The binder covers a surface of the bacterial Probable N-acetyltransferase 14 made from two stretches of chain: a run of helix and loop near the N-terminus, and a loop near the C-terminus. Both mix hydrophobic side chains with acidic ones.

Target sequence: MIIRLLNNNENPPMDLLLLADPSVDNVEEYLKRGECYVAEMNHQIVGVYVLLATRPKTMEVVNVAVAENYQGKGIGKLLVMHAVNTAKEKGFKTIEIGTGNSSISQLALYQKCGFRITGIDRDYFIRHYDIEIFENGIQCRDMIRLSQEL

Starting binder, an 88-residue minibinder: SEEEERTRATGYRLLRRILRRRYPRVSDRLSDEDFAALIEEAFRLARRRVREEGLPSSALLSAIFDFFWDLLERFFEARGYSVTFPGS

Here is the predicted structure of the unmutated complex.
């Protein structure tokens, strides 16, 4: 498996990006300003992440996804660790990522990759949605901010 | 075309999964028949946009998502719910 920057002449893996973030407007916006990395296996894109510089010394992972048939095989960890190393190699001091309080697997994954919880925007999803959102039997309420010093 | 039909099928599968996993109360209030009808309309509108705007076929999935969320919001508004979804 190879993780590489998406070439300028390649179409982004919109099926993976939209699986992680179903807002087309969001995905298109950070694809314009950010860097899209893909995991490739047998000439097939099986994973993706997007990095976006949000401040001069801070990089954010704004999208991470693994193809459904390849989930549960440790590819997510490889992608997140690759993102951490990429930000370090580029001279950034901090890498950040956000997820909902109900995204238990993502919270476990990011902490295993060296991220620590540094902030909570309570009721973030309540303010943005009229309908209650659930994941893992847990109401999605809060945006959990995690970061790692590089 | 066959590529367009594969993209419609991908949109159906992804949006069904997203609704079931992230919006179970929406999913519970949306029959399989109504969901399929929303996907078909989103697909029709997306194909039209791609053709009329001269977009590459790779833009079709994004267009399906755009139209689907707007149609879903309107579907619930017609039934007395005020809801906001991604991309609306």
């Amino acid at each position: 498996m190879i993780i590489r920057l998406l070439n300028n002449n390649e179409n982004p893996p919109m099926d993976l990006l939209l699986l992680a973030d179903p807002s087309v407007d969001n995905v298109e916006e950070y694809l314009k300003r950010g860097e899209c990395y893909v995991a490739e296996m047998n000439h097939q894109i099986v994973g993706v992440y997007v990095l976006l510089a949000t401040r001069p010394k801070t990089m954010e992972v704004v999208n991470v996804a693994v193809a459904e048939n390849y989930q549960g095989k440790g590819i997510g960890k490889l992608l997140v660790m690759h993102a951490v190393n990429t930000a370090k190699e580029k001279g950034f001091k901090t890498i950040e990522i956000g997820t909902g309080n109900s995204s238990i697997s993502q919270l476990a994954l990011y902490q295993k990759c060296g991220f620590r919880i540094t902030g909570i925007d309570r009721d973030y999803f309540i303010r943005h949605y009229d309908i209650e959102i659930f994941e893992n039997g847990i109401q999605c309420r809060d945006m959990i901010r995690l970061s790692q010093e590089l | 075309s066959e590529e367009e039909e594969r993209t419609r099928a991908t949109g159906y599968r992804l949006l069904r999964r997203i609704l079931r996993r992230r919006y179970p109360r929406v999913s519970d209030r949306l029959s399989d028949e109504d969901f399929a009808a929303l996907i078909e309309e989103a697909f029709r509108l997306a194909r039209r946009r791609v053709r009329e705007e001269g977009l590459p076929s790779s833009a079709l999935l994004s267009a399906i998502f755009d139209f689907f969320w707007d149609l879903l919001e309107r579907f619930f508004e017609a039934r007395g719910y005020s809801v906001t979804f991604p991309g609306s």

Nothing here has been assayed, so all structures and effects on binding are model predictions. Every mutation is in the binder, and each mutant is built from and compared with the incumbent, the best design so far.

The first mutant has R22->K and L61->I. R22, in helix 1, hydrogen bonds to the backbone of target L19 and A20 and pairs backbone to backbone with F134. L61, in helix 4, rests on target M14, D15 and L18. In this binder, the pair is predicted to reduce binding. K22 keeps the backbone pairing and forms a salt bridge with target E135, but loses the bonds to L19 and A20, while I61 only grazes M14 and L18. Lysine has fewer donors than arginine and isoleucine branches closer to the backbone, so either could be responsible.

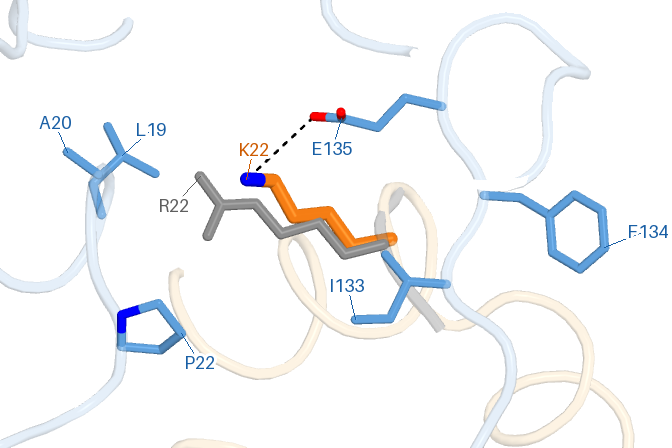
R22->K near target L19, A20, F134 and E135, with the old side chain gray, the new one orange and target residues blue. In every panel, a dashed line is a polar contact in that particular model; the text goes by what most predictions agree on, which may be fewer bonds.

Next come S62->K, W69->F and S82->Y. In helix 4, S62 touches target V24, and W69 lies against target P22 and hydrogen bonds to its backbone. Loop residue S82 brushes target D130. Together they probably impair binding severely. The model cannot place this mutant reliably, so explanations are guesses: phenylalanine lacks tryptophan's donor, and lysine may be too long for position 62.

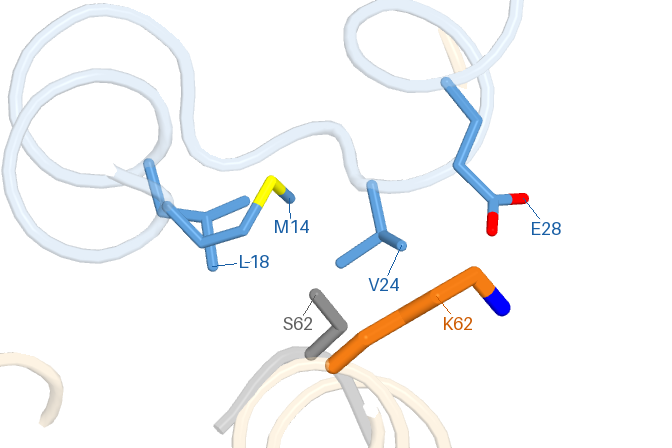
S62->K with target M14, L18, V24 and E28.

L61->G and F65->V change neighboring turns of helix 4, where L61 covers target M14, D15 and L18, and F65 covers L18 and P22. Incorporating both will, by prediction, reduce affinity sharply. No dependable complex emerges. Shrinking both side chains presumably strips away much of the hydrophobic contact around target L18, and glycine also tends to destabilize helices.

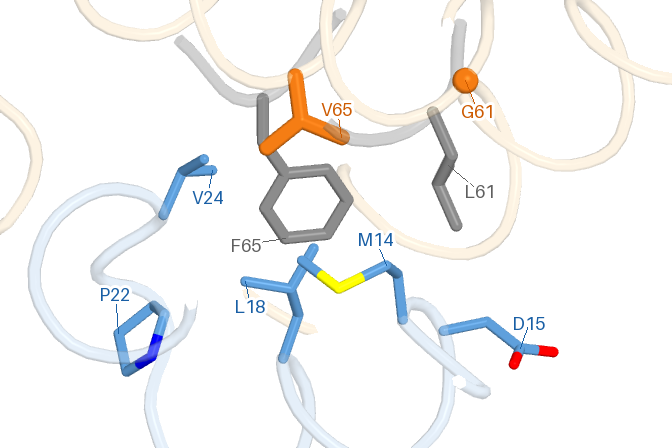
F65->V and L61->G with target M14, D15, L18, P22 and V24.

Another helix 4 mutant combines S62->T and D66->R. Both old residues touch target V24, and D66 also sits near the like charge of target D25. Given these mutations, the variant is expected to surpass the incumbent in binding the target. Both new residues keep the V24 contact, and R66 forms salt bridges with target D25 and E28, although binder V26 loses target I131. Turning repulsion into attraction is the likeliest reason, though threonine's extra methyl may contribute. This mutant becomes the incumbent.

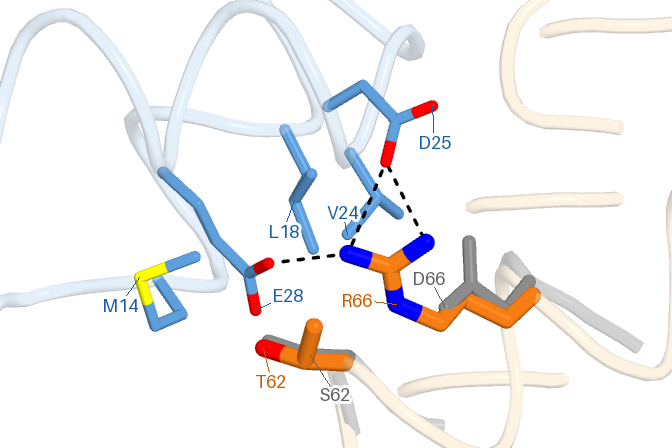
S62->T and D66->R with target V24, D25 and E28.

I18->V shortens a helix 1 residue lying on target P22, and R66->L replaces the arginine that reaches target V24, D25 and E28. In this binder, the combination is predicted to weaken binding. V18 still meets P22, L66 still meets V24, and binder V26 regains target I131, but the salt bridges from position 66 are gone. That suggests hydrophobic contact alone is not enough there, though V18 may share the cost.

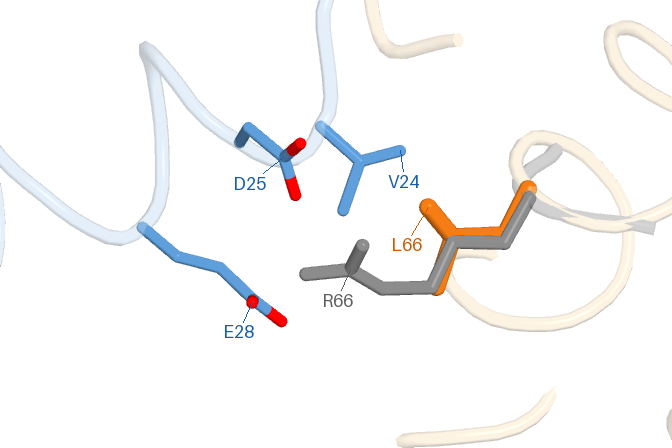
R66->L with target V24, D25 and E28.

Now take R25->K and L61->Q. R25, in helix 2, makes a salt bridge with target E132, and L61 sits on target M14, D15 and L18. These mutations probably impair binding a great deal. K25 preserves the salt bridge, whereas Q61 keeps only a faint touch on L18. Binder W69 also loses its hydrogen bond to target P22, while binder P86 picks up target Y129. The main suspect is the polar amide on a largely hydrophobic patch.

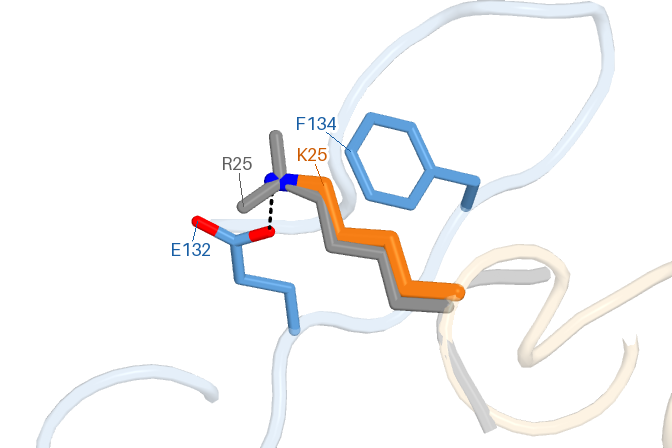
R25->K with target E132 and F134.

I18->V returns, this time with S82->D. I18 contacts target P22, and S82 is just within reach of target D130. Incorporating the two is expected to reduce affinity. V18 holds on to P22, but D82 puts a negative charge beside D130, and binder T84 loses its backbone hydrogen bond to that residue. New contacts from binder V26 to target I131 and binder P86 to target Y129 apparently do not compensate. Repulsion is plausible, but V18 features in both this setback and the R66->L one.

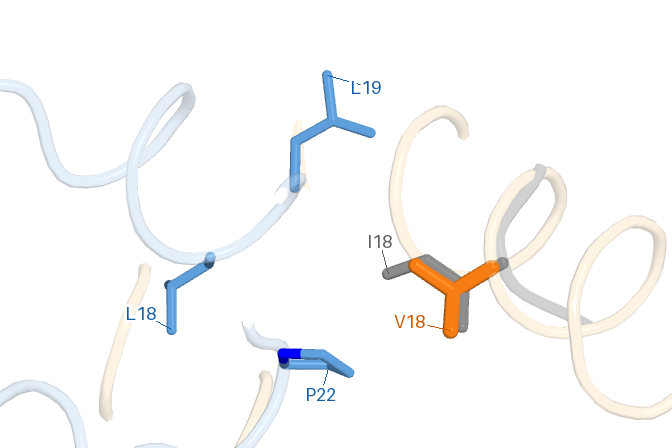
I18->V with target L18, L19 and P22.

The next mutant carries R22->I, T62->R, F85->I and P86->S. R22 bonds to the target backbone at L19, A20 and F134, and T62 touches target V24. In the binder's C-terminal loop, F85 rests on target I131, and P86 on target P22 and S23. Given all four, the variant is expected to fall far short of the incumbent. Its binding mode is unresolved. Isoleucine cannot make arginine's side-chain hydrogen bonds, and position 62 again receives a long residue, but the causes cannot be separated.

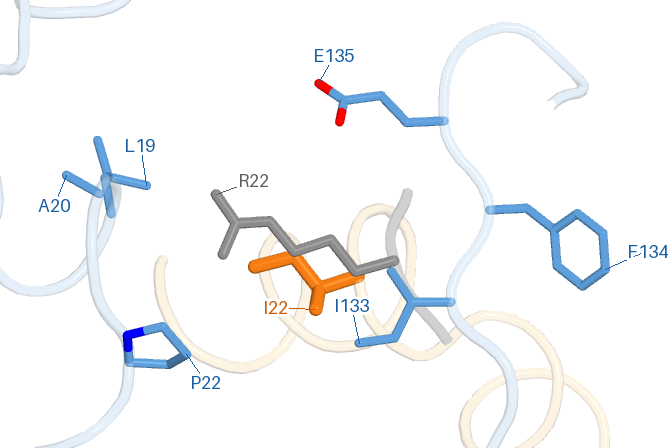
R22->I with target L19, A20, F134 and E135.

L14->F, R22->P and F65->P all fall in helices. L14 contacts target D15 and L19, R22 bonds to target L19, A20 and F134, and F65 now lies on target L18 and V24. In this binder, the set is predicted to reduce binding drastically. The model finds no trustworthy arrangement. Proline lacks a backbone NH and disrupts helices, so the fold may suffer along with the interface.

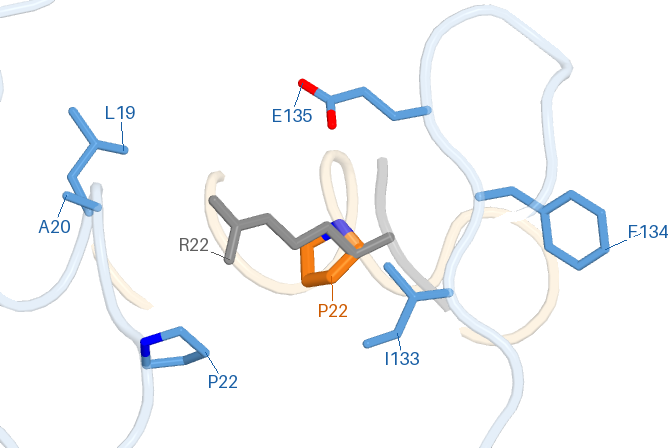
R22->P with target L19, A20, F134 and E135.

Then come R22->I, L61->A, P86->R and G87->L. These replace the arginine bonded to the target backbone, the leucine over target M14, D15 and L18, the proline against target P22 and S23, and a loop glycine skimming S23. The combination probably impairs binding badly. With no reliable complex to inspect, I can only infer that losing R22's hydrogen bonds and most of L61's bulk together is costly.

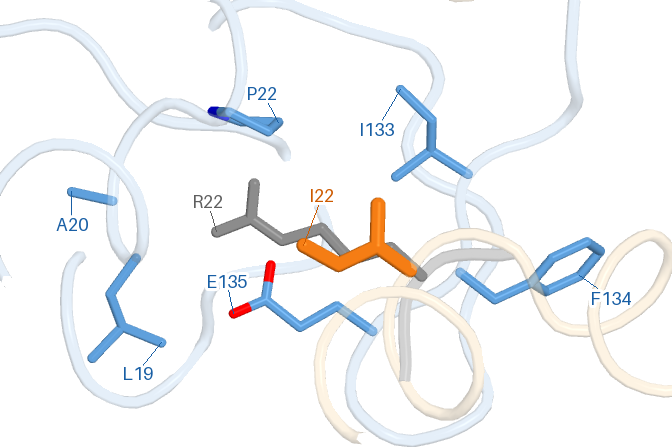
R22->I with target L19, A20, P22 and F134.

Consider I18->A, R25->D, L61->D and R66->K. On the target, I18 meets P22, R25 pairs with E132, L61 covers M14, D15 and L18, and R66 pairs with D25 and E28. Incorporating these will lower affinity steeply, according to the model. The binder's placement is uncertain, but electrostatics offers an explanation: the new aspartates would face target E132 and D15, on a surface that is already acidic.

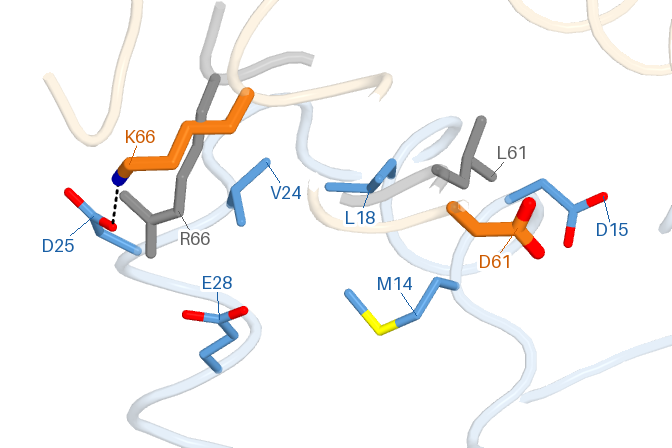
R66->K and L61->D with target M14, D15, L18, D25 and E28.

T10->H, L14->R and R21->I alter helix 1, accompanied by R66->N. T10 grazes target D15, L14 lies on target D15 and L19, R21 skims target F134 and E135, and R66 bridges to target D25 and E28. Given these changes, the variant is expected to bind far less well than the incumbent. No convincing pose results. Asparagine is too short and uncharged to replace R66's salt bridges, and arginine may fit poorly against L19.

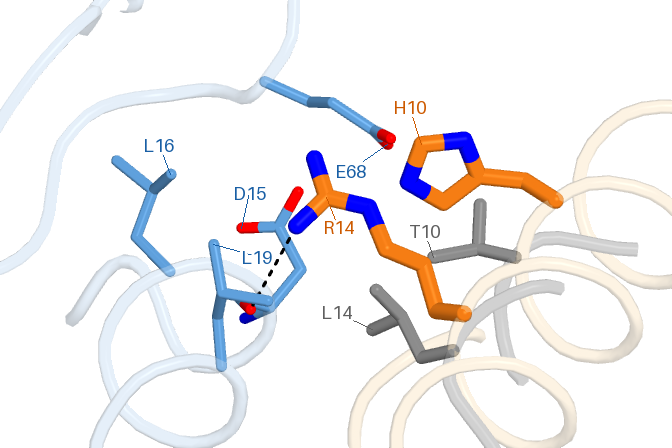
L14->R and T10->H with target D15, L16, L19 and E68.

L14->R appears again with Y23->W and R66->Q. L14 touches target D15 and L19, Y23 in the loop after helix 1 rests on target I131 and I133, and R66 pairs with target D25 and E28. In this binder, the trio is predicted to cut binding severely. Again the docking is unreliable. Like the previous mutant, this one adds a charge at 14 and removes one at 66, so the larger ring at 23 need not be the cause.

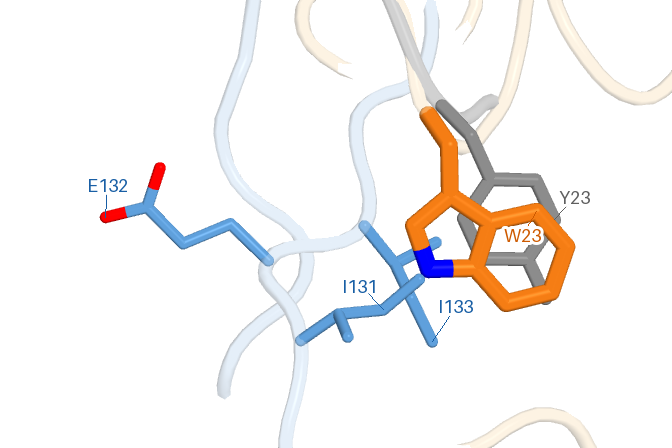
Y23->W with target I131, E132 and I133, the variant laid onto the earlier design's pose.

Next are L14->V, D28->A and Y81->I. L14 contacts target D15 and L19, while D28 in helix 2 and Y81 in the C-terminal loop have no lasting target contact. These mutations probably improve binding. V14 keeps L19 and lets go of D15, and A28 and I81 stay off the interface. Binder R17 and I18 now also reach L19, and binder V26 regains target I131, though binder R13 loses its salt bridge with target E68. A smaller residue at 14 may let helix 1 settle around L19, but the other two could act indirectly. All three carry forward.

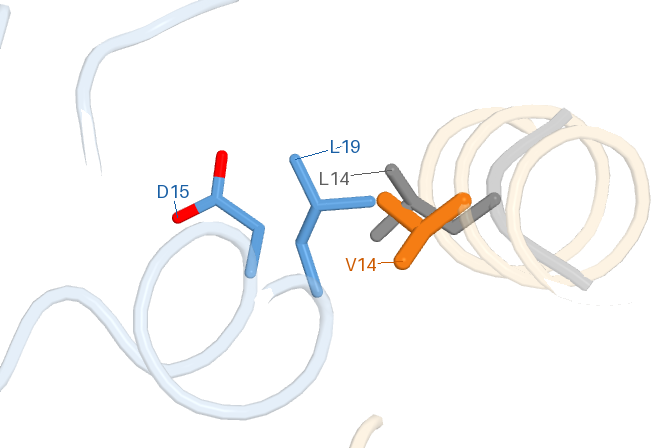
L14->V with target D15 and L19.

The following mutant has R22->Y, V26->A, R66->V and P86->E. Here R22 bonds to the backbone of target A20 and F134, V26 touches target I131, R66 pairs with target D25 and E28, and P86 lightly meets target P22 and S23. Incorporating them is predicted to reduce affinity greatly. The model settles on no clear complex. Removing two interface arginines while adding a glutamate seems a poor match for this acidic surface.

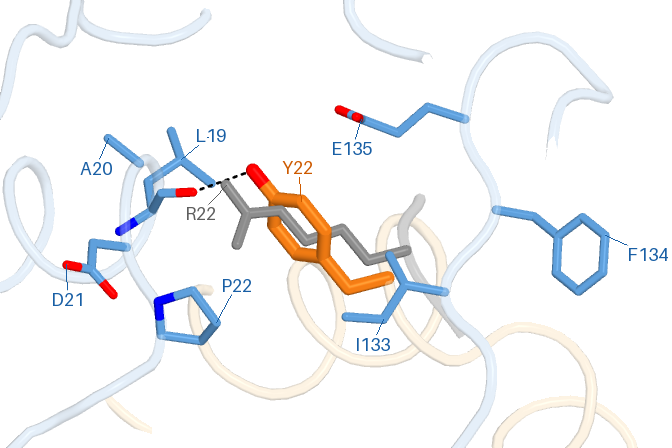
R22->Y with target L19, A20, D21, F134 and E135.

P24->V, S57->V, A59->R and W69->Y come together. Binder P24, in helix 2, lies on target F134. In helix 4, S57 and A59 make no steady contact, and W69 by now only grazes target P22. Given these four, the variant is expected to outdo the incumbent in binding. Y69 sits against P22 and hydrogen bonds to its backbone, while the other three new residues have no stable target contact. Binder T84 trades its backbone hydrogen bond to target D130 for close packing. A ring with a donor may suit position 69, consistent with the poor showing of the W69->F mutant, but no mutation is isolated. This is the new incumbent.

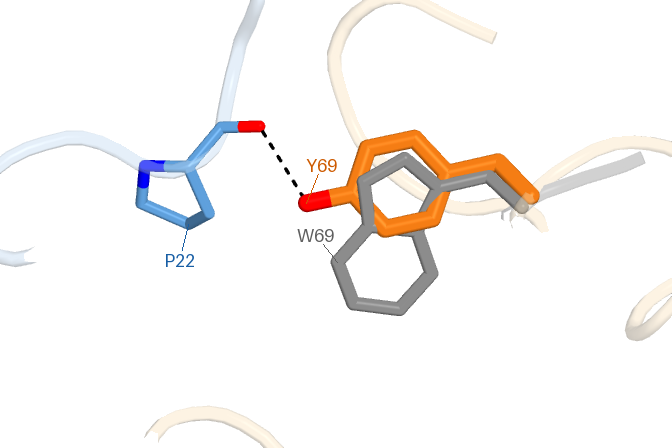
W69->Y with target P22.

V26->L enlarges the residue on target I131, and L61->H replaces the leucine on target M14, D15 and L18. In this binder, the pair is predicted to reduce binding sharply. L26 keeps I131, but H61 retains only M14. Binder Y69 also loses its packing against target P22, while binder T10 gains target D15. A flat, polar ring probably cannot fill leucine's place, in line with the other mutants at 61.

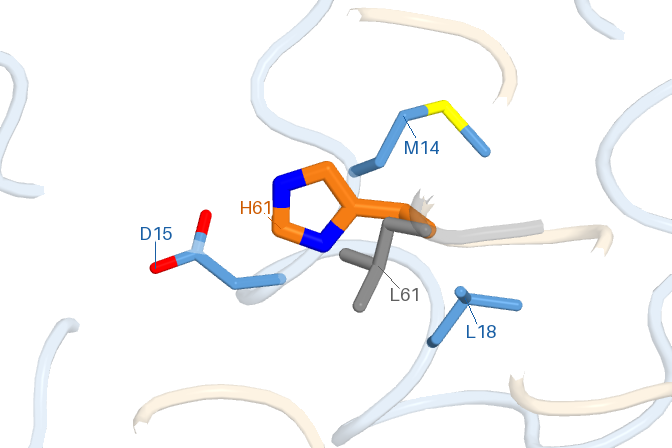
L61->H with target M14, D15 and L18.

R21->S and Y23->R flank binder R22. R21 brushes target Q106, F134 and E135, and Y23 lies on target I131 and I133. The two probably impair binding. S21 loses touch with the target, and R23 only skims E132, I133 and F134. The interface rearranges, with gains including binder V24 on target I131 and a backbone bond from binder R25 to target E132. However, binder R22, V26 and Y69 lose their respective holds on target A20, I131 and the P22 ring. Tyrosine likely suits the target's isoleucines better than a charged chain does.

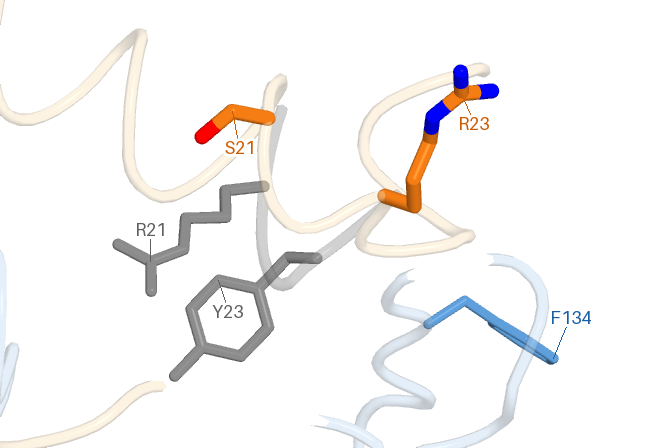
Y23->R and R21->S with target F134, the old binder laid onto the new pose.

T62->S, A63->V and R66->K all sit in helix 4. T62 touches target V24, A63 has no steady partner, and R66 contacts target V24, D25 and E28. Incorporating them will reduce affinity, the model predicts. S62 makes only glancing contacts, V63 stays clear of the target, and K66 keeps V24 and D25 but misses E28. Threonine's methyl and arginine's broader charged head may both matter.

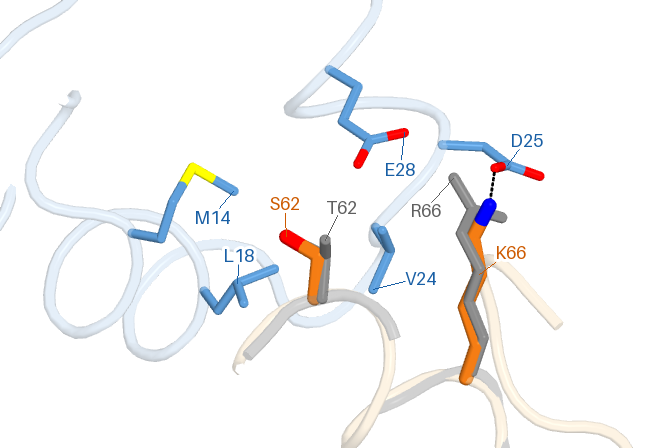
R66->K and T62->S with target M14, V24, D25 and E28.

The best design overall is therefore the incumbent that introduced Y69. It carries L14->V, P24->V, D28->A, S57->V, A59->R, S62->T, D66->R, W69->Y and Y81->I, has a confidently modelled interface, and is predicted to bind far better than the start.

Final sequence: SEEEERTRATGYRVLRRILRRRYVRVSARLSDEDFAALIEEAFRLARRRVREEGLPVSRLLTAIFRFFYDLLERFFEARGISVTFPGS

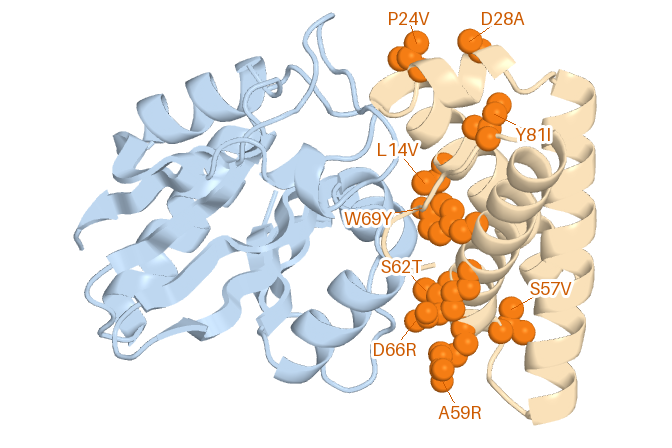
The final complex, with the target pale blue, the binder pale orange and side chains that differ from the start as orange spheres.

For this target, the predictions favor a hydrophobic center with positive charges beside it, bearing in mind that mutations were always tried in groups. On helix 4, that means leucine at 61 and phenylalanine at 65 over target L18, and a compact threonine at 62 against target V24. It also means arginine at 66 for target D25 and E28, and a ring with a hydrogen bond donor at 69 for target P22.

On helix 1, they favor valine at 14 and isoleucine at 18 around target L19, with arginine at 22 bonding to the target backbone and pairing with E135. The best design also pairs binder R17 and R25 with target E68 and E132, and gathers binder Y23, V26, V83 and F85 around target I131.

They disfavor acidic residues facing the target's carboxylates, small or polar replacements at 61, long side chains at 14 and 62, prolines within the contacting helices, and giving up the arginine at 22 or 66, even for lysine.